The target is the endoribonuclease YbeY from an Opitutae bacterium.

Target sequence: MREPPSKLRLAISNRCDRLSFRDPEVMLFFHALFAAKTTVLHGDLSIVFLDDAEISDLHGRFLKEPIPTDVITFPGDAQEGFAGEICVSAETAWRESEERNIPFSRELCLYLAHGWLHLNGYDDCDEMDRLTMREAETEVLASAEKKGPLPAFSFS

Starting minibinder sequence: MKKKIEYVLTAKMRLEEYVEMEQEVARDDPEDIKEVAEQFKELNKELKEKGDPIVIEDIEIKEREK

In silico complex, binder last:
Amino acid sequence: MREPPSKLRLAISNRCDRLSFRDPEVMLFFHALFAAKTTVLHGDLSIVFLDDAEISDLHGRFLKEPIPTDVITFPGDAQEGFAGEICVSAETAWRESEERNIPFSRELCLYLAHGWLHLNGYDDCDEMDRLTMREAETEVLASAEKKGPLPAFSFS
Amino acid sequence: MKKKIEYVLTAKMRLEEYVEMEQEVARDDPEDIKEVAEQFKELNKELKEKGDPIVIEDIEIKEREK
């Protein structure tokens, strides 16, 4: 019997007190993202939910801009079995969802998909890259929704 | 005790014969980690009811020093 190659090992940290969700729904969401793309991402993938204060601190420490942002990604290292880390501000997602009048879960899942695509080689440095990223986000979110509802995130 | 203990749940997501994804969840409160275990069991039941070929299995809880 042959052993399959290692897949993804998800570690989820919720550091935002106001955010709640069911852990296995996030697992299923990332499985849907993984199935929707052919780019191979293996090993440990870390997902961290933060508030604005924590993501601002992280942004300042590593990017020298201590201001809130929606998503920060840290690249992986295939030799170390590290797929990467996706940090998102649930507080930013809540504020943006209220301002744009869209569901909170959809906005937060967009941040997760954005980080996922970054780790899979997508970029948004110029206008063409941003258009390509936006198309990819739309595609992977639509594909995930065909398999089941997005994770039900709540913000209190 | 001097060391903090956390409760770590692991679960596997299998399609056919192969594990495609694993998840690790840690909590400080044993009641919180038991609730997470119930979440995984319930999702697995929902998947089965829909006829989804994905199976969540090997749900285990262990203690770990932080």

Nothing here has been measured: every structure and every effect on binding is a prediction.

The first variant changes the binder's Gln23 to Glu, Phe40 to Tyr and Leu47 to Ile. Predicted affinity decreases sharply, so the starting design remains the parent sequence. Gln23 and Phe40 originally share the target's Met27, and Gln23 hydrogen-bonds to the backbone of target Asp23, where a new acid could be unwelcome. The variant has no reliable modelled placement, and the mutations cannot be judged separately.

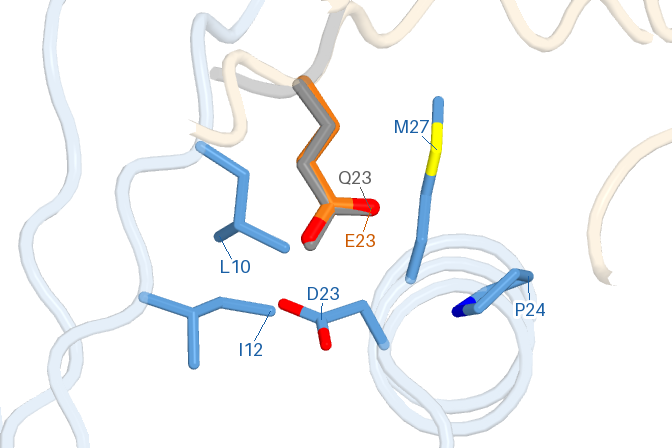
Gln23 to Glu near target Asp23 and Met27, with the old side chain gray, the new one orange and target residues blue. Dashes in these pictures mark polar contacts in a single prediction; the description keeps to bonds found in a majority of the models.

Val19 to Met, in the binder's second strand, leaves predicted affinity essentially unchanged and is not kept. Valine only grazes the target's Lys7, whereas methionine lies against its His31, Phe34 and Ala35. Extra packing alone seems insufficient here.

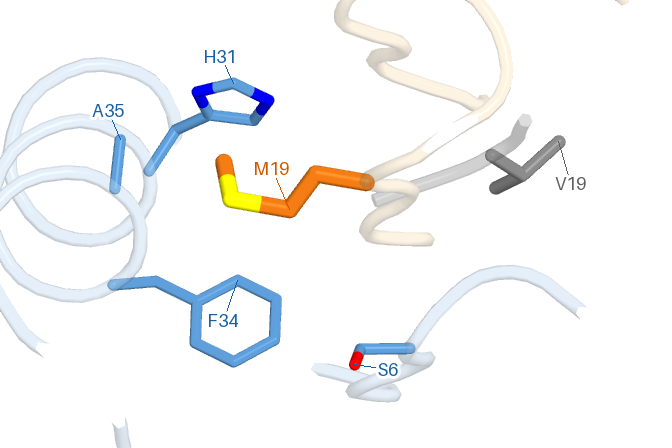
Val19 to Met, superimposed beside target His31, Phe34 and Ala35.

Glu22 to Met is expected to reduce affinity greatly and is dropped. In the parent sequence, Glu22 pairs its backbone with the target's Leu8 and Leu10 and rests against Arg9. The variant cannot be placed with confidence. Since methionine could make the same backbone bonds, the acidic side chain may matter beside this basic stretch of target.

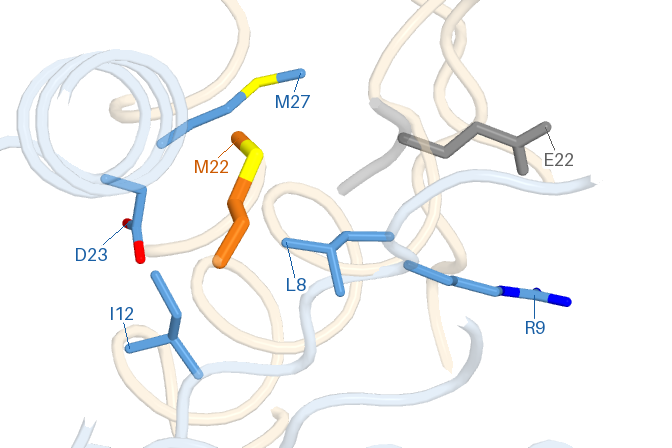
Glu22 to Met, overlaid on the earlier pose near target Leu8 and Arg9.

Combining Glu20 to Arg, Leu47 to Met and Ile54 to Ala has a neutral predicted effect, and the parent sequence stays. Arg20 trades a hydrogen bond to the target's His31 for contacts with its Pro5, Ser6, Leu8 and Phe34. Met47 reaches target Leu28, while Ala54 largely withdraws from His31. Gains and losses may cancel.

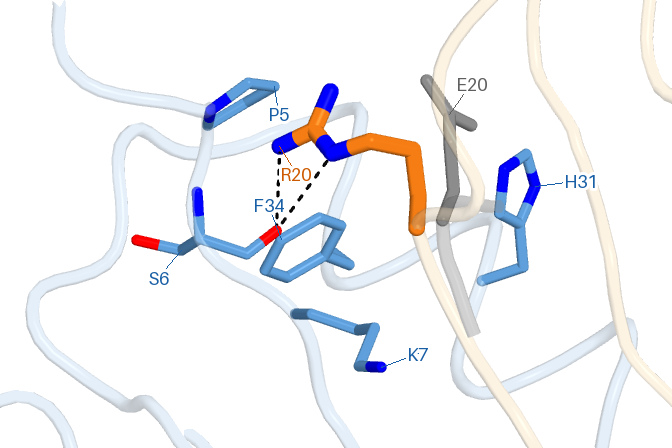
Glu20 to Arg among target Pro5, Ser6, His31 and Phe34.

With Val19 to His, predicted affinity increases, and this variant becomes the parent sequence. Like methionine, histidine packs against the target's Phe34 and Ala35, but its backbone also hydrogen-bonds to target His31. That polar link may be what distinguishes the two substitutions.

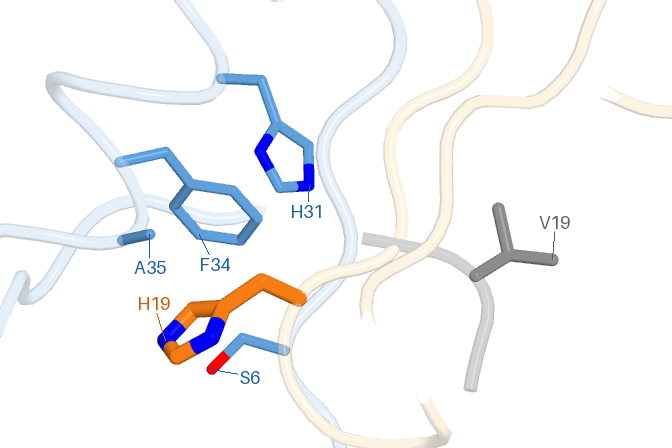
Val19 to His, superimposed beside target His31, Phe34 and Ala35.

Leu15 to Asp, in the first strand, is expected to enhance affinity and is carried forward. Leucine scarcely reaches the target's His31, while aspartate sits against it, and the binder's Ile54 gains contact with target Leu28. A short, polar side chain plausibly suits the neighbouring imidazole ring.

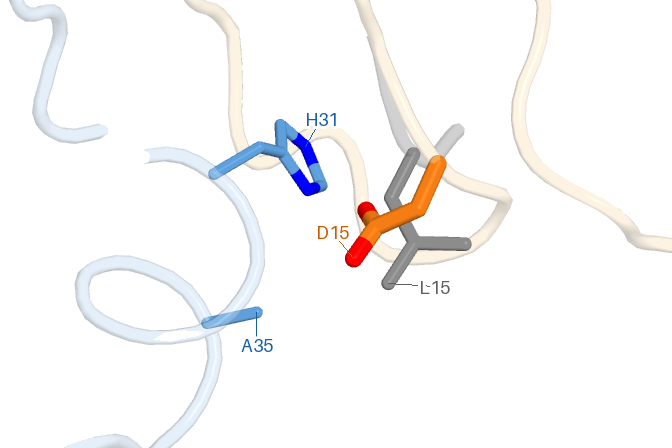
Leu15 to Asp near target His31 and Ala35.

For Asp15 to Glu, Glu20 to Arg and Phe40 to Val together, the predicted effect is strongly negative, and the variant is discarded. Glu15 slips away from the target's His31, Val40 fails to reach its Met27, and the binder's His19 loses its hydrogen bond and packing. Arg20 again touches target Pro5 and Phe34, apparently without compensating.

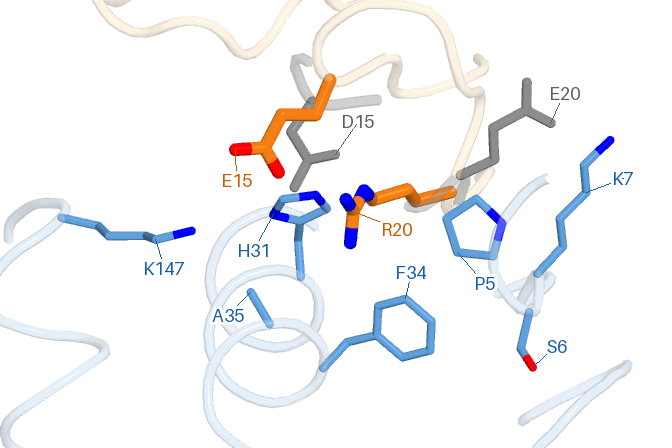
Glu20 to Arg and Asp15 to Glu, with target Pro5, His31 and Phe34.

Glu22 to Pro is expected to hurt badly and is set aside. The backbone bond to the target's Leu10 survives, but the one to Leu8 disappears, consistent with proline having no amide hydrogen to donate. Like methionine, proline also removes the negative charge near target Lys7 and Arg9.

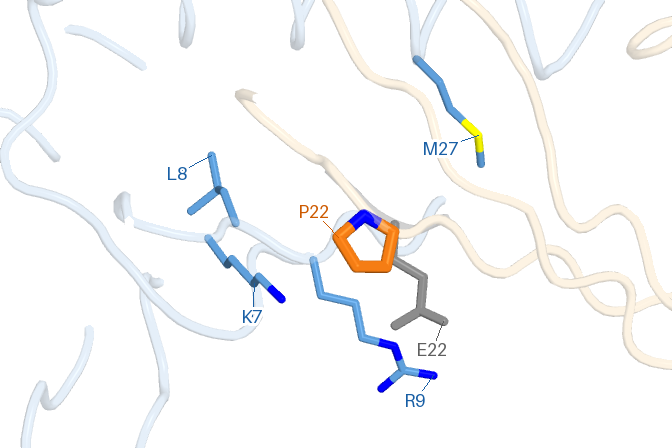
Glu22 to Pro alongside target Lys7, Leu8 and Arg9.

Predicted affinity decreases with Val36 to Lys in the binder's helix, so valine stays. Valine hardly contacts the target's Asp23, and lysine forms a salt bridge with it. However, the binder's Arg27 loses its own bridge to that aspartate, suggesting that the new charge merely displaces an existing partner.

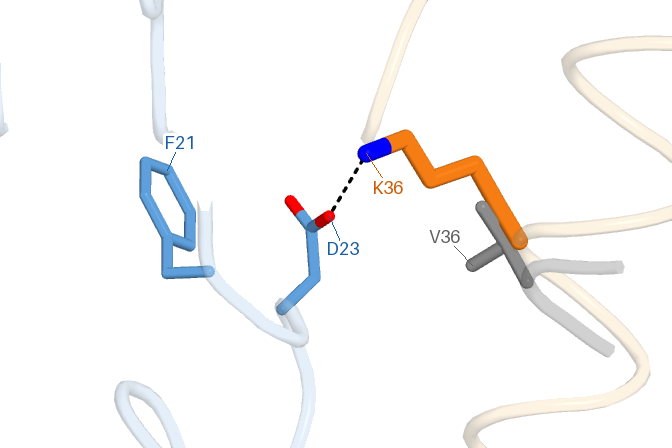
Val36 to Lys near target Phe21 and Asp23.

Gln23 to Arg, Phe40 to Ile and Leu43 to Val are jointly expected to reduce affinity severely, and none is retained. Arg23 adds a salt bridge to the target's Asp23 and packing on its Ile12, and Val43 preserves the contacts of leucine. Yet Ile40 and the binder's Met21 both lose target Met27, and this poorer nonpolar coverage may outweigh the new charge pair.

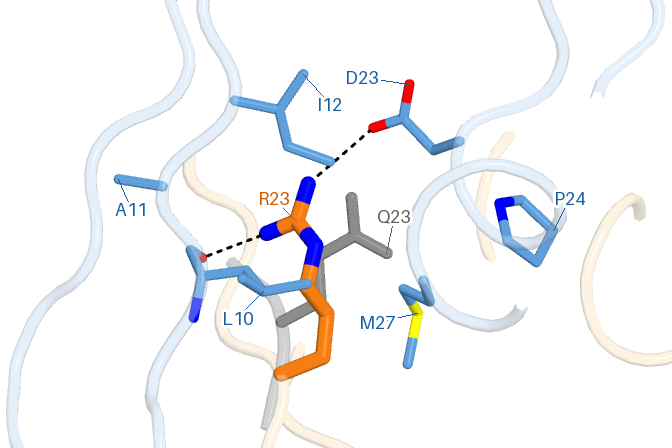
Gln23 to Arg among target Leu10, Ile12, Asp23 and Met27.

His19 to Gly has a large negative predicted effect and is rejected. The hydrogen bond to the target's His31 goes, along with the packing on Phe34 and Ala35. Although that bond comes from the binder's backbone, the side chain probably helps hold the strand in position to make it.

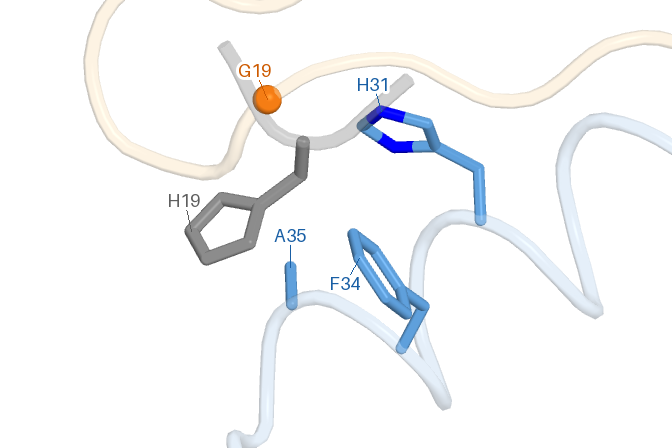
His19 to Gly facing target His31, Phe34 and Ala35.

Phe40 to Trp is expected to hurt, leaving the parent sequence unchanged. The larger ring still covers the target's Pro24 and Met27, but neighbouring contacts shift. The binder's Val25 and Arg27 release target Asp23, and Leu43 leaves target Leu28. Despite new polar contacts elsewhere, tryptophan appears too bulky.

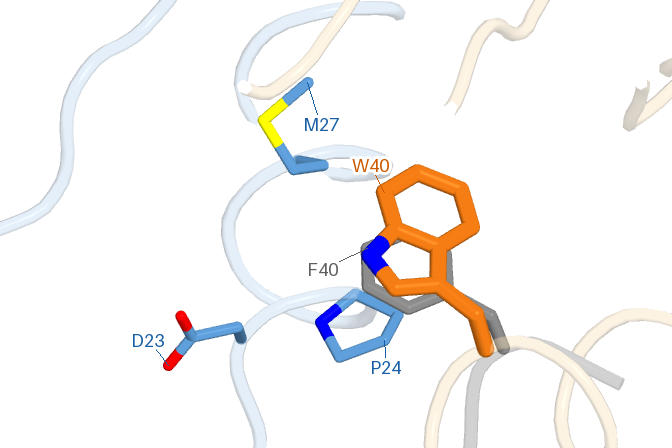
Phe40 to Trp beside target Asp23, Pro24 and Met27.

A variant carrying Glu20 to Pro, Leu43 to Ile and Ile54 to Ala shows a steep decrease in predicted affinity and goes no further. Pro20 touches the target's Pro5 but forfeits backbone pairing with Leu8. Ala54 lets go of target Leu28 and His31, while Ile43 keeps its partners. Ala54 also appeared in a neutral variant, which casts suspicion on the proline without isolating it.

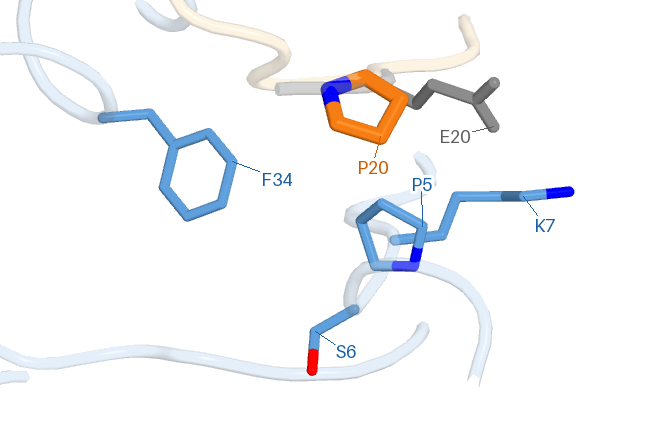
Glu20 to Pro near target Pro5, Ser6 and Lys7.

The predicted effect of Tyr18 to His, Arg27 to Tyr and Leu43 to Phe is strongly negative, so the parent sequence stands. Position 18 has little contact to lose, but Tyr27 cannot replace the salt bridge to the target's Asp23. Phe43 extends to target Glu25, and target Arg22 switches from the binder's Glu42 to Glu46. The lost bridge to Asp23 and a displaced helix could both contribute.

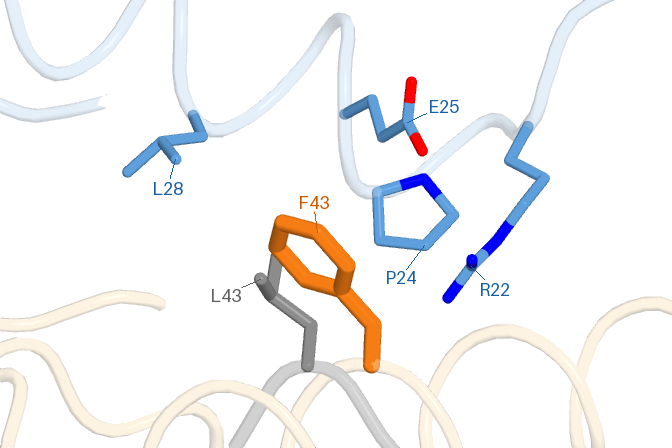
Leu43 to Phe among target Arg22, Pro24, Glu25 and Leu28.

Phe40 to Val, now on its own, is expected to reduce affinity greatly and is not adopted. Valine retains the target's Pro24 but misses Met27, which the binder's Met21 also loses. Together with the tryptophan result, this suggests that the site needs a side chain close to phenylalanine in size.

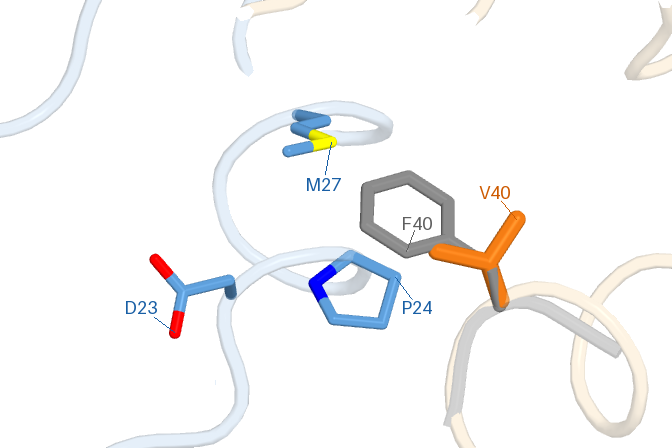
Phe40 to Val beside target Pro24 and Met27.

Predicted affinity decreases steeply with Glu20 to Val, Met21 to Ser and Ile54 to Asp, and all are dropped. Met21 normally spreads across the target's Leu8, Leu10, Met27, Phe30, His31 and Phe34, whereas serine reaches only His31. Val20 adds a backbone bond to target Ser6, and Asp54 swaps its packing on target Leu28 and His31 for a salt bridge with Lys147. These polar gains probably cannot repay the lost hydrophobic burial.

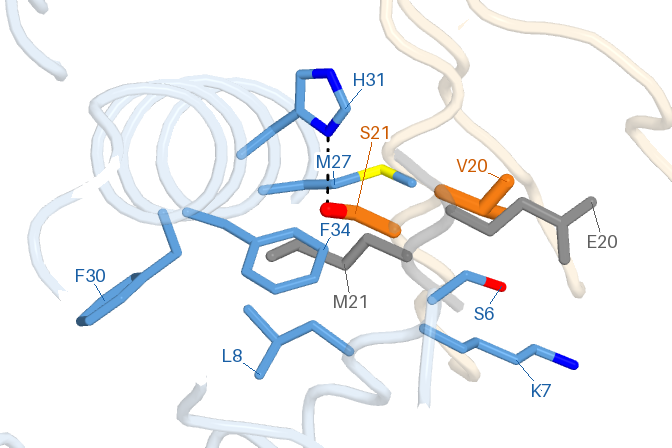
Met21 to Ser and Glu20 to Val, with target Leu8, Met27, Phe30, His31 and Phe34.

Met13 to Val, in the first strand, is expected to reduce affinity, so methionine remains. The shorter side chain keeps the target's Met27 and His31 but misses Leu28, and the binder's Met21 and Ile54 also shed contacts with this helix. Methionine's reach seems to support the surrounding cluster.

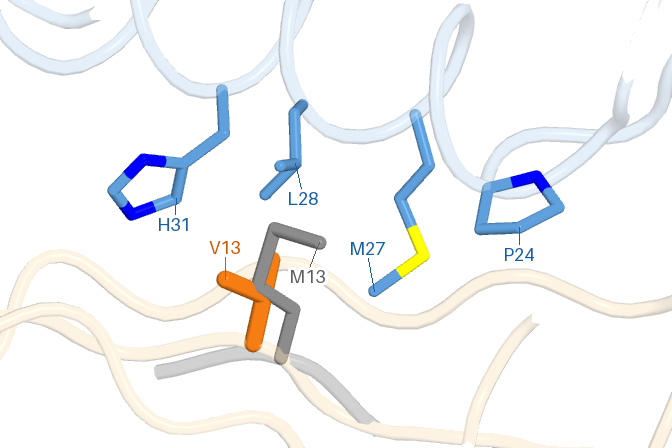
Met13 to Val facing target Met27, Leu28 and His31.

Together, Glu20 to Asp, Met21 to Phe and Gln39 to Glu are expected to hurt substantially and are not kept. Asp20 maintains the strand pairing, but Phe21 misses the target's Phe34, and the binder's His19 loses its bond to target His31. Glu39 also brings a negative charge close to target Asp23. Repulsion and a poorly fitting rigid ring are both plausible causes.

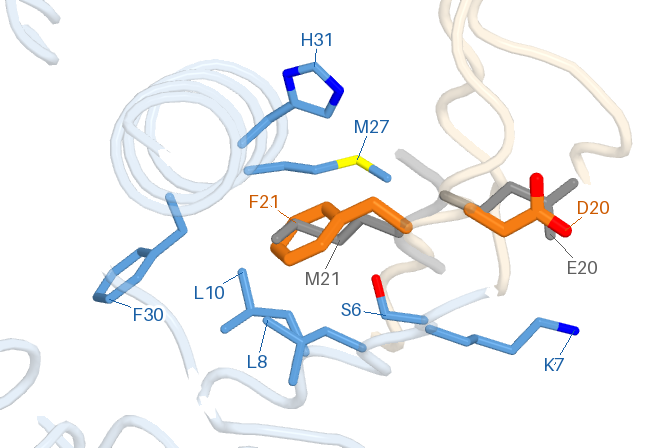
Met21 to Phe and Glu20 to Asp, with target Lys7, Leu8, Met27, Phe30 and His31.

With Asp52 to Ser and Pro53 to Gly in a loop, plus Glu65 to Lys in the fourth strand, the predicted effect is positive, giving a new parent sequence. None of the new residues touches the target persistently. The binder's Leu47 gains target Leu28 while Ile54 leaves target His31, but the contacts do not clearly explain the improvement or single out a mutation.

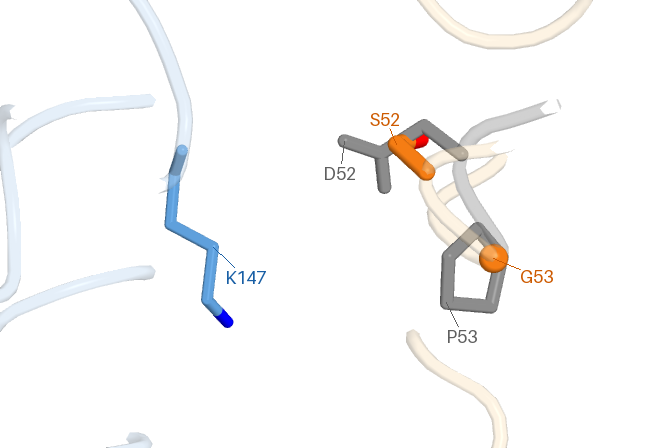
Asp52 to Ser and Pro53 to Gly, shown with target Lys147.

This variant is the best overall, carrying Leu15 to Asp, Val19 to His, Asp52 to Ser, Pro53 to Gly and Glu65 to Lys. Its predicted affinity is far higher than that of the starting design, and its interface is modelled with confidence.

Final sequence: MKKKIEYVLTAKMRDEEYHEMEQEVARDDPEDIKEVAEQFKELNKELKEKGSGIVIEDIEIKERKK

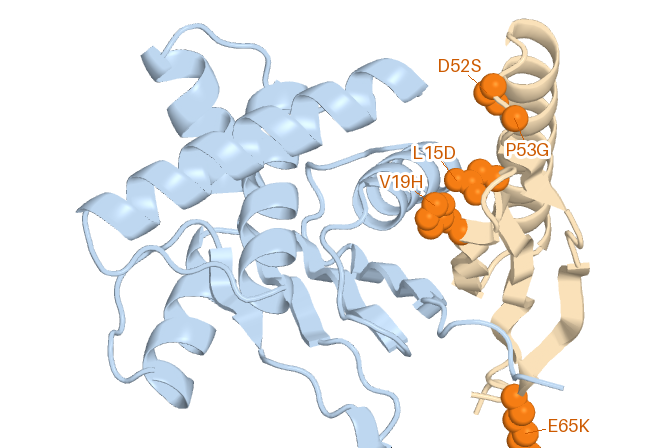
The final complex, with the target pale blue, the binder pale orange and side chains that differ from the start as orange spheres.

The predictions favor a binder that pairs a strand with the target's Leu8 to Leu10 and covers the helix face from Pro24 to Ala35. On the binder, that means glutamate at 22, long and flexible nonpolar side chains at 13 and 21, and phenylalanine at 40, supported by Leu43. Around target His31, they favor histidine at binder position 19 and a short acid at 15.

They disfavor proline in the pairing strand, glycine at 19, shrinking Met13, and making position 40 much smaller or larger. The target's Asp23 appears adequately served by the binder's Arg27, so a competing lysine is best avoided, as is a nearby acid, though the evidence for the latter comes only from combined mutations. Throughout, a new salt bridge is not predicted to make up for lost hydrophobic packing.